# Interface mutations in an antibody Fv against an Agrobacterium DUF3768 protein

The starting design was an antibody Fv modelled across the strands and loops of a DUF3768 domain-containing protein from the Agrobacterium tumefaciens complex. Structures and outcomes were computed, not measured, with each mutation judged by how a prediction model rated the interface.

Target: MGCAFKQNISGNAAGRAAAIREKNDAFRKSLSSGRVVLTPGVTNLNADHQRAVISGMKDFDDFSTDNDPYGEHDFGAVTVEDAVFFWKIDYYDLDLQFGSSDPADDDVTCRVLTIMRADEY

Starting design, numbered sequentially along each chain: VH: EVQLVQSGAEVKKPGESLRISCKGSGYSFAFHHIEWVRQMPGKGLEWMGDINPLFSVKNYSPSFQGHVTISADKSISTAYLQWSSLKASDTAMYYCARDDLIRGRPKGYWGQGTLVTVSS VL: DIVMTQTPLSLPVTPGEPASISCKSSQSLHGDYSDTNFVTWYLQKPGQSPQLLIYWVSRRASGVPDRFSGSGSGTDFTLKISRVEAEDVGVYYCQNYYELPVTFGQGTKLEIK

This is the structural model for those sequences.
């Protein structure tokens, strides 16, 4: 199941998760090291609302074992004007053909950040 | 209401091609992975692989790599499982299922299954 | 690949009695950054597709009665039914959700005797 699993690669598992987390946090905050996808529930918002959703996502820090069981900071939820939005990061290879062979390695990974309105889920 | 509706049962001969389908509704199809699971007669469940329909990004179980093709057409909210040359050992029930946004937390959305029978 | 081993493979039960199913993994399913263990339980009733029962060892899926419970950690996990009902008949599968490839146990067929 593409969304549910940690890839088994060489190296220290705790150090690997921390490295992935740092890259995910950097991408979420900069939006410059991967692809960003907005669903219609987000693109239909006016520009001020879209900026508020993105700002809320950048500021998100409420990670827990319930929403972040792998410790990679790859999912979160934000509330803007009484609507809930989800964001998530997925790890693919550079050609977007397969999942990444090593999410801690930018030379083989394309990160995709998706932002959606909760009622699209 | 999230639903996954699979194509009907198939009876085929060895060497023939086949494509079966899984149509998702009630959610944003392109933004969730669809996985395929095989259940051979009288046997347990086996994960075959999955796909991100938005970009057609795939993962295959090593046991199925090169034997089947997983694909999707997000414009009609449909995922596919395909064989270019069926074997008698491909006789099985095939299920599709949808992922959860939170990794490690599976959702309970499964298709009804497609029975594929391959015999001479 | 992580091997998931279920016992028993066949479980005849008198209605109203408890049932217990064991699942052992060939390696730890404990998360690296959390106390979560990535074990899922499914029920496949006769003629139906699998249904999610429990995830993360002990979290019941929506609509699952509280007579179903899960426990365990590391490599040893248990599914319990406090009082078996006729509708509980089917094959129970545990599943590794820790890493790819996804692997399932062999299944435990629960029957009313």
């Amino acid at each position: 199941m593409g969304c549910a699993f940690k890839q088994n690669i060489s190296g220290n598992a705790a150090g690997r998760a921390a490295a992935i987390r740092e890259k995910n946090d950097a991408f979420r905050k900069s939006l410059s090291s991967g692809r960003v996808v907005l669903t219609p529930g987000v693109t239909n918002l006016n520009a001020d609302h879209q900026r508020a959703v993105i700002s809320g996502m950048k500021d998100f820090d409420d990670f827990s074992t319930d929403n972040d069981p792998y410790g990679e900071h790859d999912f979160g939820a934000v509330t803007v004007e009484d609507a809930v939005f989800f964001w998530k990061i997925d790890y693919y290879d550079l050609d977007l053909q397969f999942g990444s062979s090593d999410p801690a390695d930018d030379d083989v990974t394309c990160r995709v950040l998706t932002i959606m309105r909760a009622d699209e889920y | 209401e999230v639903q996954l509706v699979q194509s009907g049962a198939e009876v085929k001969k060895p060497g023939e091609s086949l494509r079966i389908s899984c149509k998702g509704s009630g959610y944003s199809f392109a933004f969730h992975h669809i996985e395929w699971v095989r259940q051979m007669p009288g046997k347990g469940l086996e994960w075959m692989g999955d796909i991100n329909p938005l970009f057609s990004v795939k993962n295959y179980s090593p046991s199925f790599q090169g034997h089947v093709t997983i694909s999707a057409d997000k414009s009609i909210s449909t995922a596919y499982l395909q064989w270019s040359s069926l074997k008698a050992s491909d006789t099985a029930m095939y299920y599709c299922a949808r992922d959860d946004l939170i990794r490690g937390r599976p959702k309970g959305y499964w298709g009804q299954g497609t029975l594929v029978t391959v015999s001479s | 690949d992580i091997v998931m081993t279920q016992t028993p493979l066949s479980l005849p039960v008198t209605p109203g009695e408890p049932a217990s199913i064991s699942c052992k993994s060939s390696q730890s399913l404990h998360g690296d950054y959390s106390d979560t263990n990535f074990v899922t339980w499914y029920l496949q009733k006769p003629g139906q597709s699998p249904q999610l029962l429990i995830y993360w060892v002990s979290r019941r899926a929506s609509g699952v009665p509280d007579r179903f419970s899960g426990s365990g950690s590391g490599t040893d996990f248990t599914l319990k039914i406090s009082r078996v009902e006729a509708e509980d008949v089917g094959v129970y599968y545990c599943q590794n959700y820790y890493e790819l490839p996804v692997t399932f146990g062999q299944g435990t067929k629960l029957e009313i005797k």

Heavy-chain F31, F55 and L101 covered largely hydrophobic strand surfaces, while heavy-chain R103 formed salt bridges with target E72 and D74. Light-chain F38 and W56 lay against the target loop around P69, and light-chain R59 paired with target D66. Each candidate was compared with the parent sequence, the best design up to that point.

## The acidic loop

The first candidate combined heavy-chain I102N and R103M with light-chain R59H and Y98T, and ranked far lower. It could not be placed reliably, so its contacts were unknown. The mutations removed the arginines facing target D66, E72 and D74 and the isoleucine against target P69 and F75. Lost charge pairing and packing were plausible causes, although no mutation was isolated.

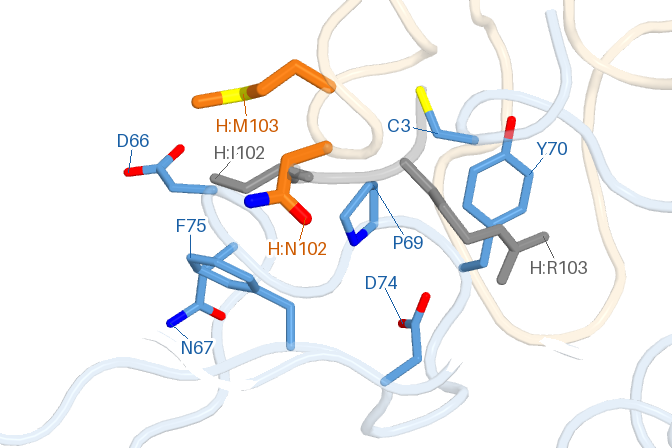
Heavy-chain R103M and I102N laid onto the parent pose near target P69, Y70, D74 and F75, with old side chains gray, new ones orange and target residues blue. Throughout, dashed lines are the polar contacts of just the one model drawn; only those that persist from model to model count as bonds in the text.

Light-chain T36I left computed binding about the same and was not kept. Isoleucine rested against target T65 and P69, which threonine had only grazed, but the closer packing brought no evident benefit.

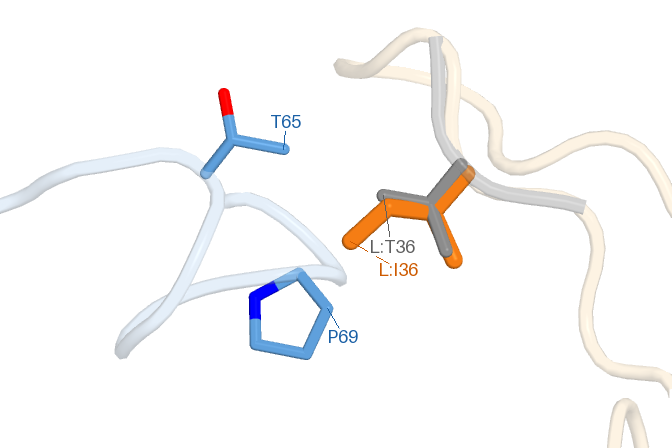
Light-chain T36I beside target T65 and P69.

## The strand surface and the light-chain loops

Heavy-chain N52D ranked higher and entered the parent sequence. Aspartate kept this CDR-H2 position's hydrogen bond to target Y92 and added packing against it, despite the nearby negative charge of target D90. A carboxylate may accept the tyrosine's hydrogen bond more strongly, although other contacts also shifted, with heavy-chain F31 exchanging target V37 for P40.

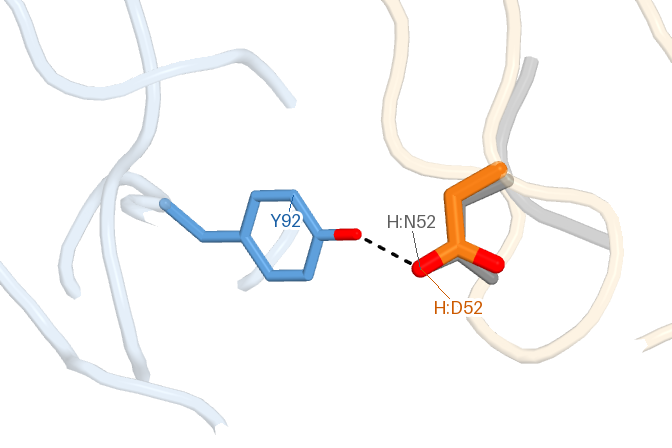
Heavy-chain N52D beside target Y92.

Computed binding went up with heavy-chain L54Y plus light-chain G31L, S34T and L100Y, and all were carried forward. In CDR-L1, L31 and T34 gained packing against target Y70, with T34 preserving the hydrogen bond to the target P69 backbone. Light-chain Y100 reached target K6, while heavy-chain Y54 stayed on target V37. The larger side chains probably filled the interface better, but this candidate could not separate their contributions.

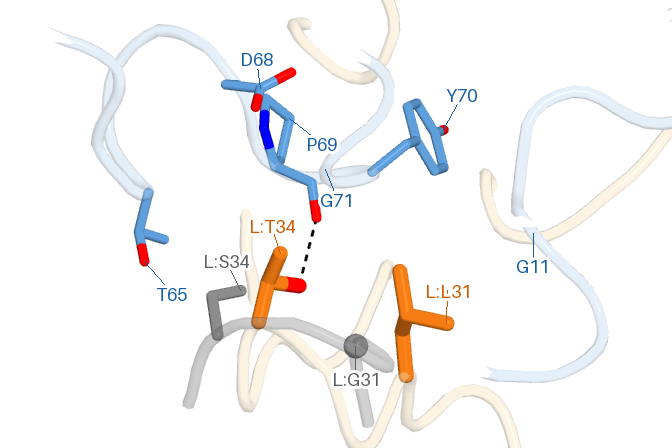
Light-chain S34T and G31L near target T65, P69 and Y70.

Light-chain Y97G ranked about level with the parent sequence and was set aside. This CDR-L3 position hydrogen-bonded to target Y70 through its backbone both before and after, which may explain why the ring was dispensable.

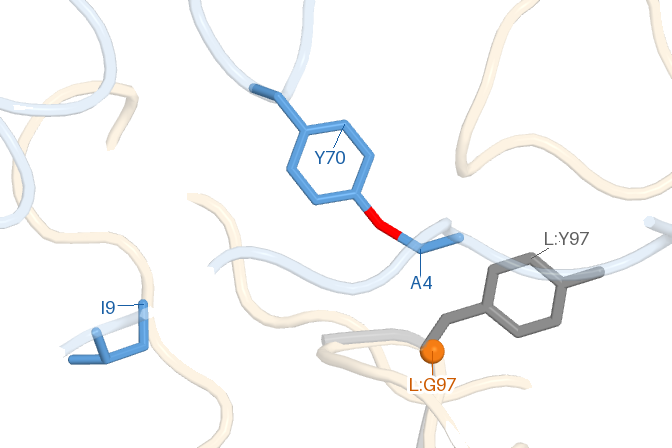
Light-chain Y97G near target A4, I9 and Y70.

Heavy-chain H33W was less likely to bind, by the model. Tryptophan in CDR-H1 still lay against target Y92, but hydrogen-bonded to target D90 where histidine had bonded to Y92. The site may have suited the smaller ring better.

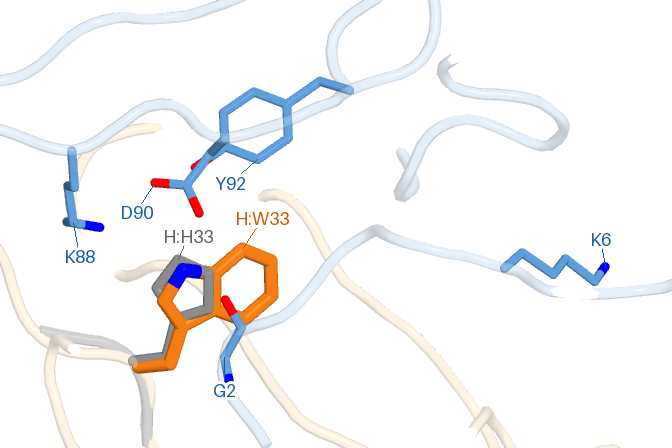
Heavy-chain H33W near target K88, D90 and Y92.

## The target's termini

A candidate joining heavy-chain S28N and D52N with light-chain Y98L and Y100L ranked lower. Heavy-chain N28 added a hydrogen bond to target E120, but the CDR-L3 leucines lost the tyrosines' packing against target S10 and K6. That loss may have contributed, as may the reversal of the favorable heavy-chain N52D.

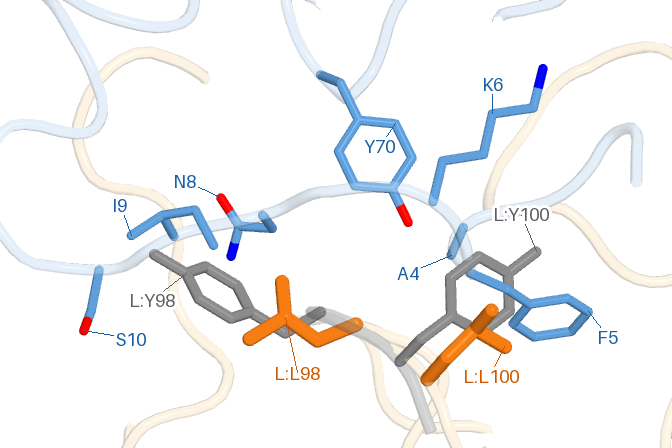
Light-chain Y98L and Y100L near target F5, K6, S10 and Y70.

With heavy-chain S28N, R98P and D100Q and light-chain T36A, computed binding went down. Heavy-chain N28 kept the contacts with target E120, and light-chain A36 settled on target P69. However, heavy-chain Q100 lost the hydrogen bond to target Y121, and P98 lost arginine's faint contact there. Proline might also have distorted the base of CDR-H3, but the causes could not be separated.

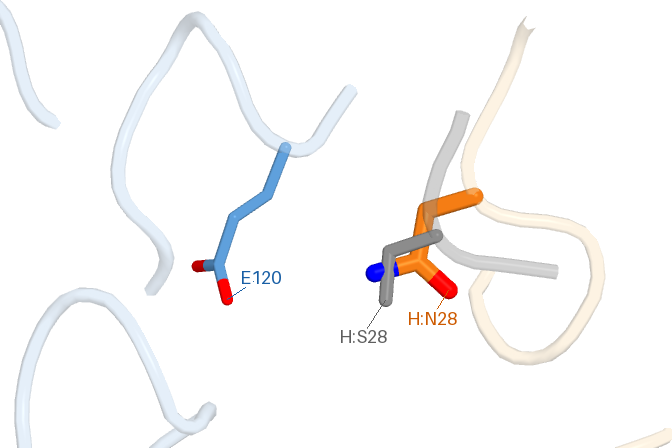
Heavy-chain S28N beside target E120.

## The helical edge and the strand surface

Light-chain Y33E made little difference to the ranking and was not adopted. Tyrosine had hydrogen-bonded to target R21 and lain against R21 and G71, whereas glutamate formed a salt bridge with R21. The charge pair apparently compensated for the ring.

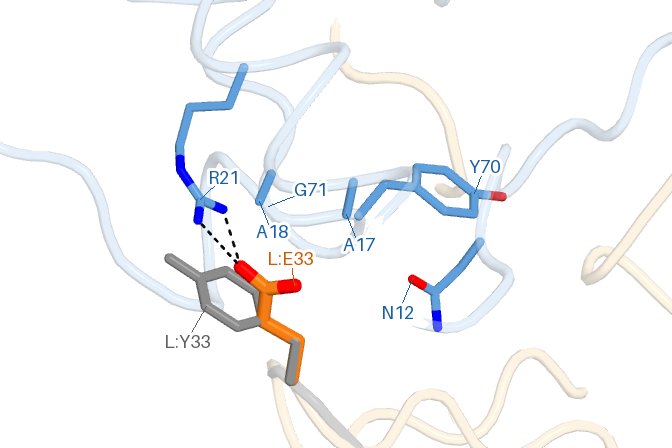
Light-chain Y33E near target A17, R21 and G71.

The heavy-chain reversion Y54L ranked lower. Both residues contacted target V37, so the direct contacts did not explain the difference, although heavy-chain H33 lost its packing against target Y92. The result supported a contribution from tyrosine itself, perhaps through its broader aromatic surface.

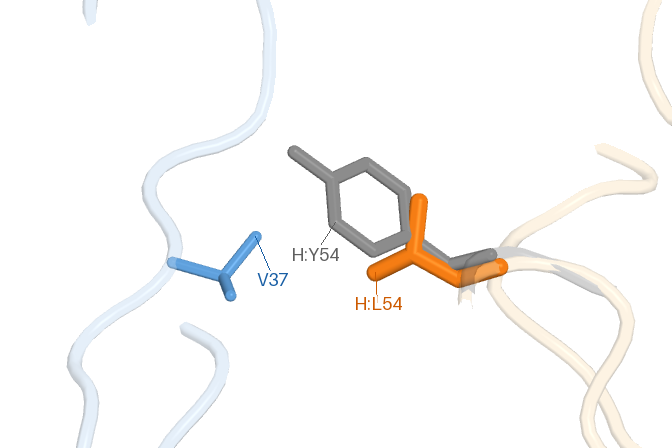
Heavy-chain Y54L beside target V37.

Computed binding fell sharply when heavy-chain Y54K accompanied light-chain T34S, F38W and Y100S. In the light chain, S34 kept its hydrogen bond but lost packing against target P69 and Y70, W38 retained contact with both, and S100 no longer reached target K6. Heavy-chain K54 placed a charge beside hydrophobic target V37. Any of these changes could have contributed.

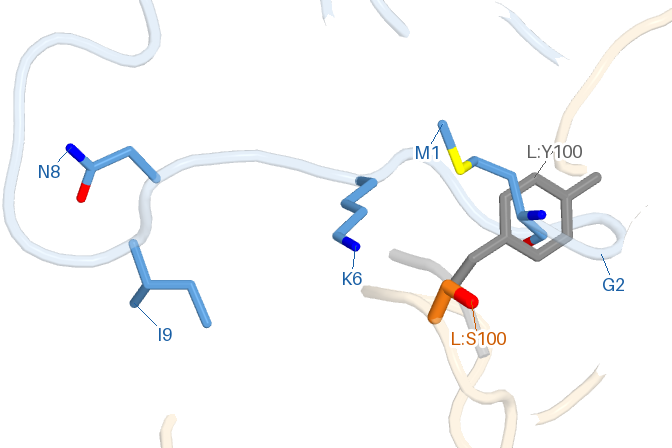
Light-chain Y100S near target M1, G2, K6 and N8.

Heavy-chain H33Y ranked below the parent sequence. Tyrosine kept histidine's contacts with target Y92, added a hydrogen bond to D90 and packed against D90 and M1, so lost local contacts were not the explanation. As with tryptophan, a larger ring may have disturbed the surrounding fit; heavy-chain F31 moved from target P40 to T114.

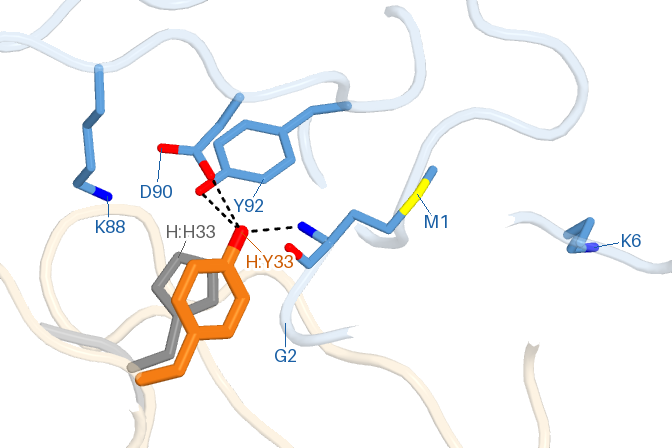
Heavy-chain H33Y near target M1, D90 and Y92.

The light-chain combination Y33L, T36I, Y97R and Y98I was far less likely to bind, by the model. L33 left target R21 for A17, and I98 lost the contact with target S10. I36 packed against target T65 and P69, while R97 kept its backbone hydrogen bond to target Y70. Heavy-chain H33 also separated from target Y92, suggesting a wider disturbance that could not be assigned to one mutation.

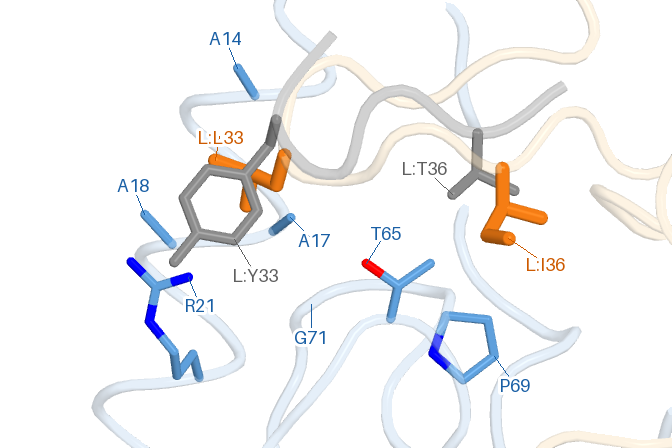
Light-chain Y33L and T36I near target A17, R21, T65 and P69.

## CDR-H3, CDR-L3 and the target's N-terminus

Heavy-chain K107I raised computed binding and joined the parent sequence. Neither residue made a persistent target contact, so the effect was presumably indirect, perhaps through the shape of CDR-H3. Heavy-chain G104 gained a backbone hydrogen bond with target G2, and heavy-chain H33 gained packing against target M1 and a hydrogen bond to target K88.

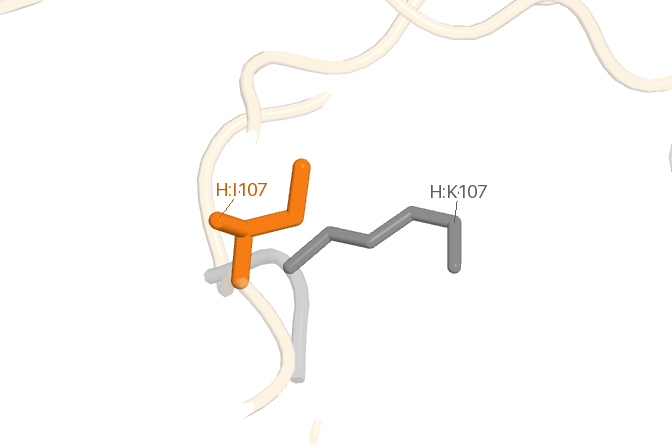
Heavy-chain K107I, with no target residue close enough to be drawn.

Heavy-chain Y54F and D99S with light-chain Y97F and Y100W ranked about the same and were not retained. The phenylalanines preserved the packing against target V37 and the backbone-mediated bond to target Y70. Heavy-chain S99 touched target M1 instead of hydrogen-bonding to it, and light-chain W100 traded tyrosine's contacts along target M1 to F5 for K6. The mutations were either individually tolerated or offset one another.

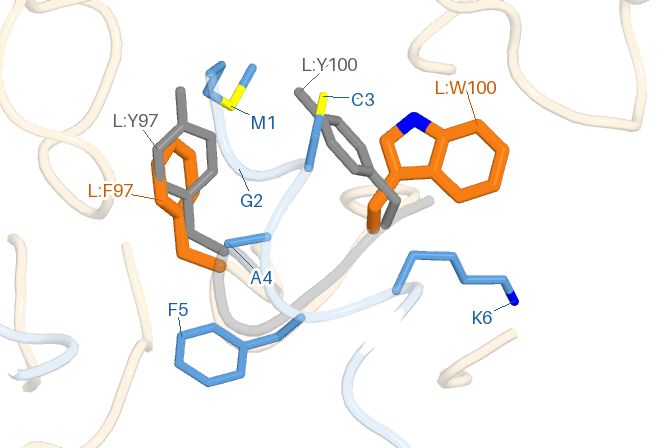
Light-chain Y100W and Y97F beside target M1 through K6.

## The whole interface

The best design carried heavy-chain N52D, L54Y and K107I with light-chain G31L, S34T and L100Y. It ranked far higher than the starting design, and its interface was predicted with confidence.

Best design: VH: EVQLVQSGAEVKKPGESLRISCKGSGYSFAFHHIEWVRQMPGKGLEWMGDIDPYFSVKNYSPSFQGHVTISADKSISTAYLQWSSLKASDTAMYYCARDDLIRGRPIGYWGQGTLVTVSS VL: DIVMTQTPLSLPVTPGEPASISCKSSQSLHLDYTDTNFVTWYLQKPGQSPQLLIYWVSRRASGVPDRFSGSGSGTDFTLKISRVEAEDVGVYYCQNYYEYPVTFGQGTKLEIK

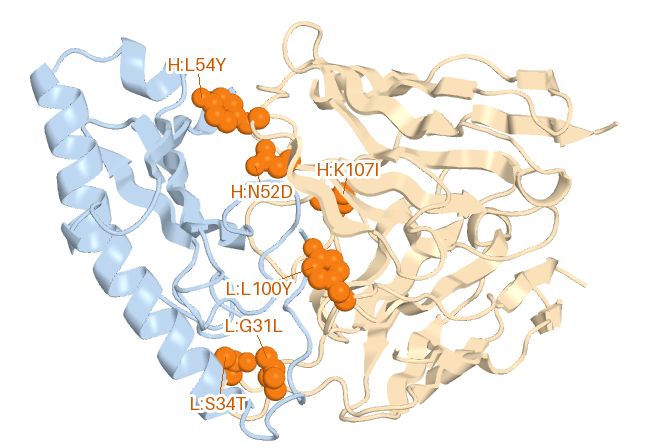
The final complex, with the target pale blue, the binder pale orange and side chains that differ from the start as orange spheres.

The predictions favored hydrophobic cover of the target's strands by heavy-chain F31, F55 and L101, with an aromatic residue at heavy-chain 54 against target V37. Near target Y92, they favored compact polar residues, heavy-chain H33 and D52. Isoleucine was preferred to lysine at heavy-chain 107, just outside the contact surface. Single mutations supported the choices at heavy-chain 33, 52, 54 and 107.

Other preferences rested on modelled contacts and grouped mutations. The target's acidic loop was matched by arginines at heavy-chain 103 and light-chain 59, with heavy-chain I102 and light-chain L31, T34 and F38 packed around target P69 and Y70. Heavy-chain D100 bonded to target Y121, and an aromatic residue at light-chain 100 covered the target's N-terminal segment. Light-chain 33, 36 and 97 each tolerated a single mutation. The predictions argued against larger rings at heavy-chain 33, leucine at heavy-chain 54, and combinations that removed the salt-bridging arginines or replaced several interface tyrosines with nonaromatic residues.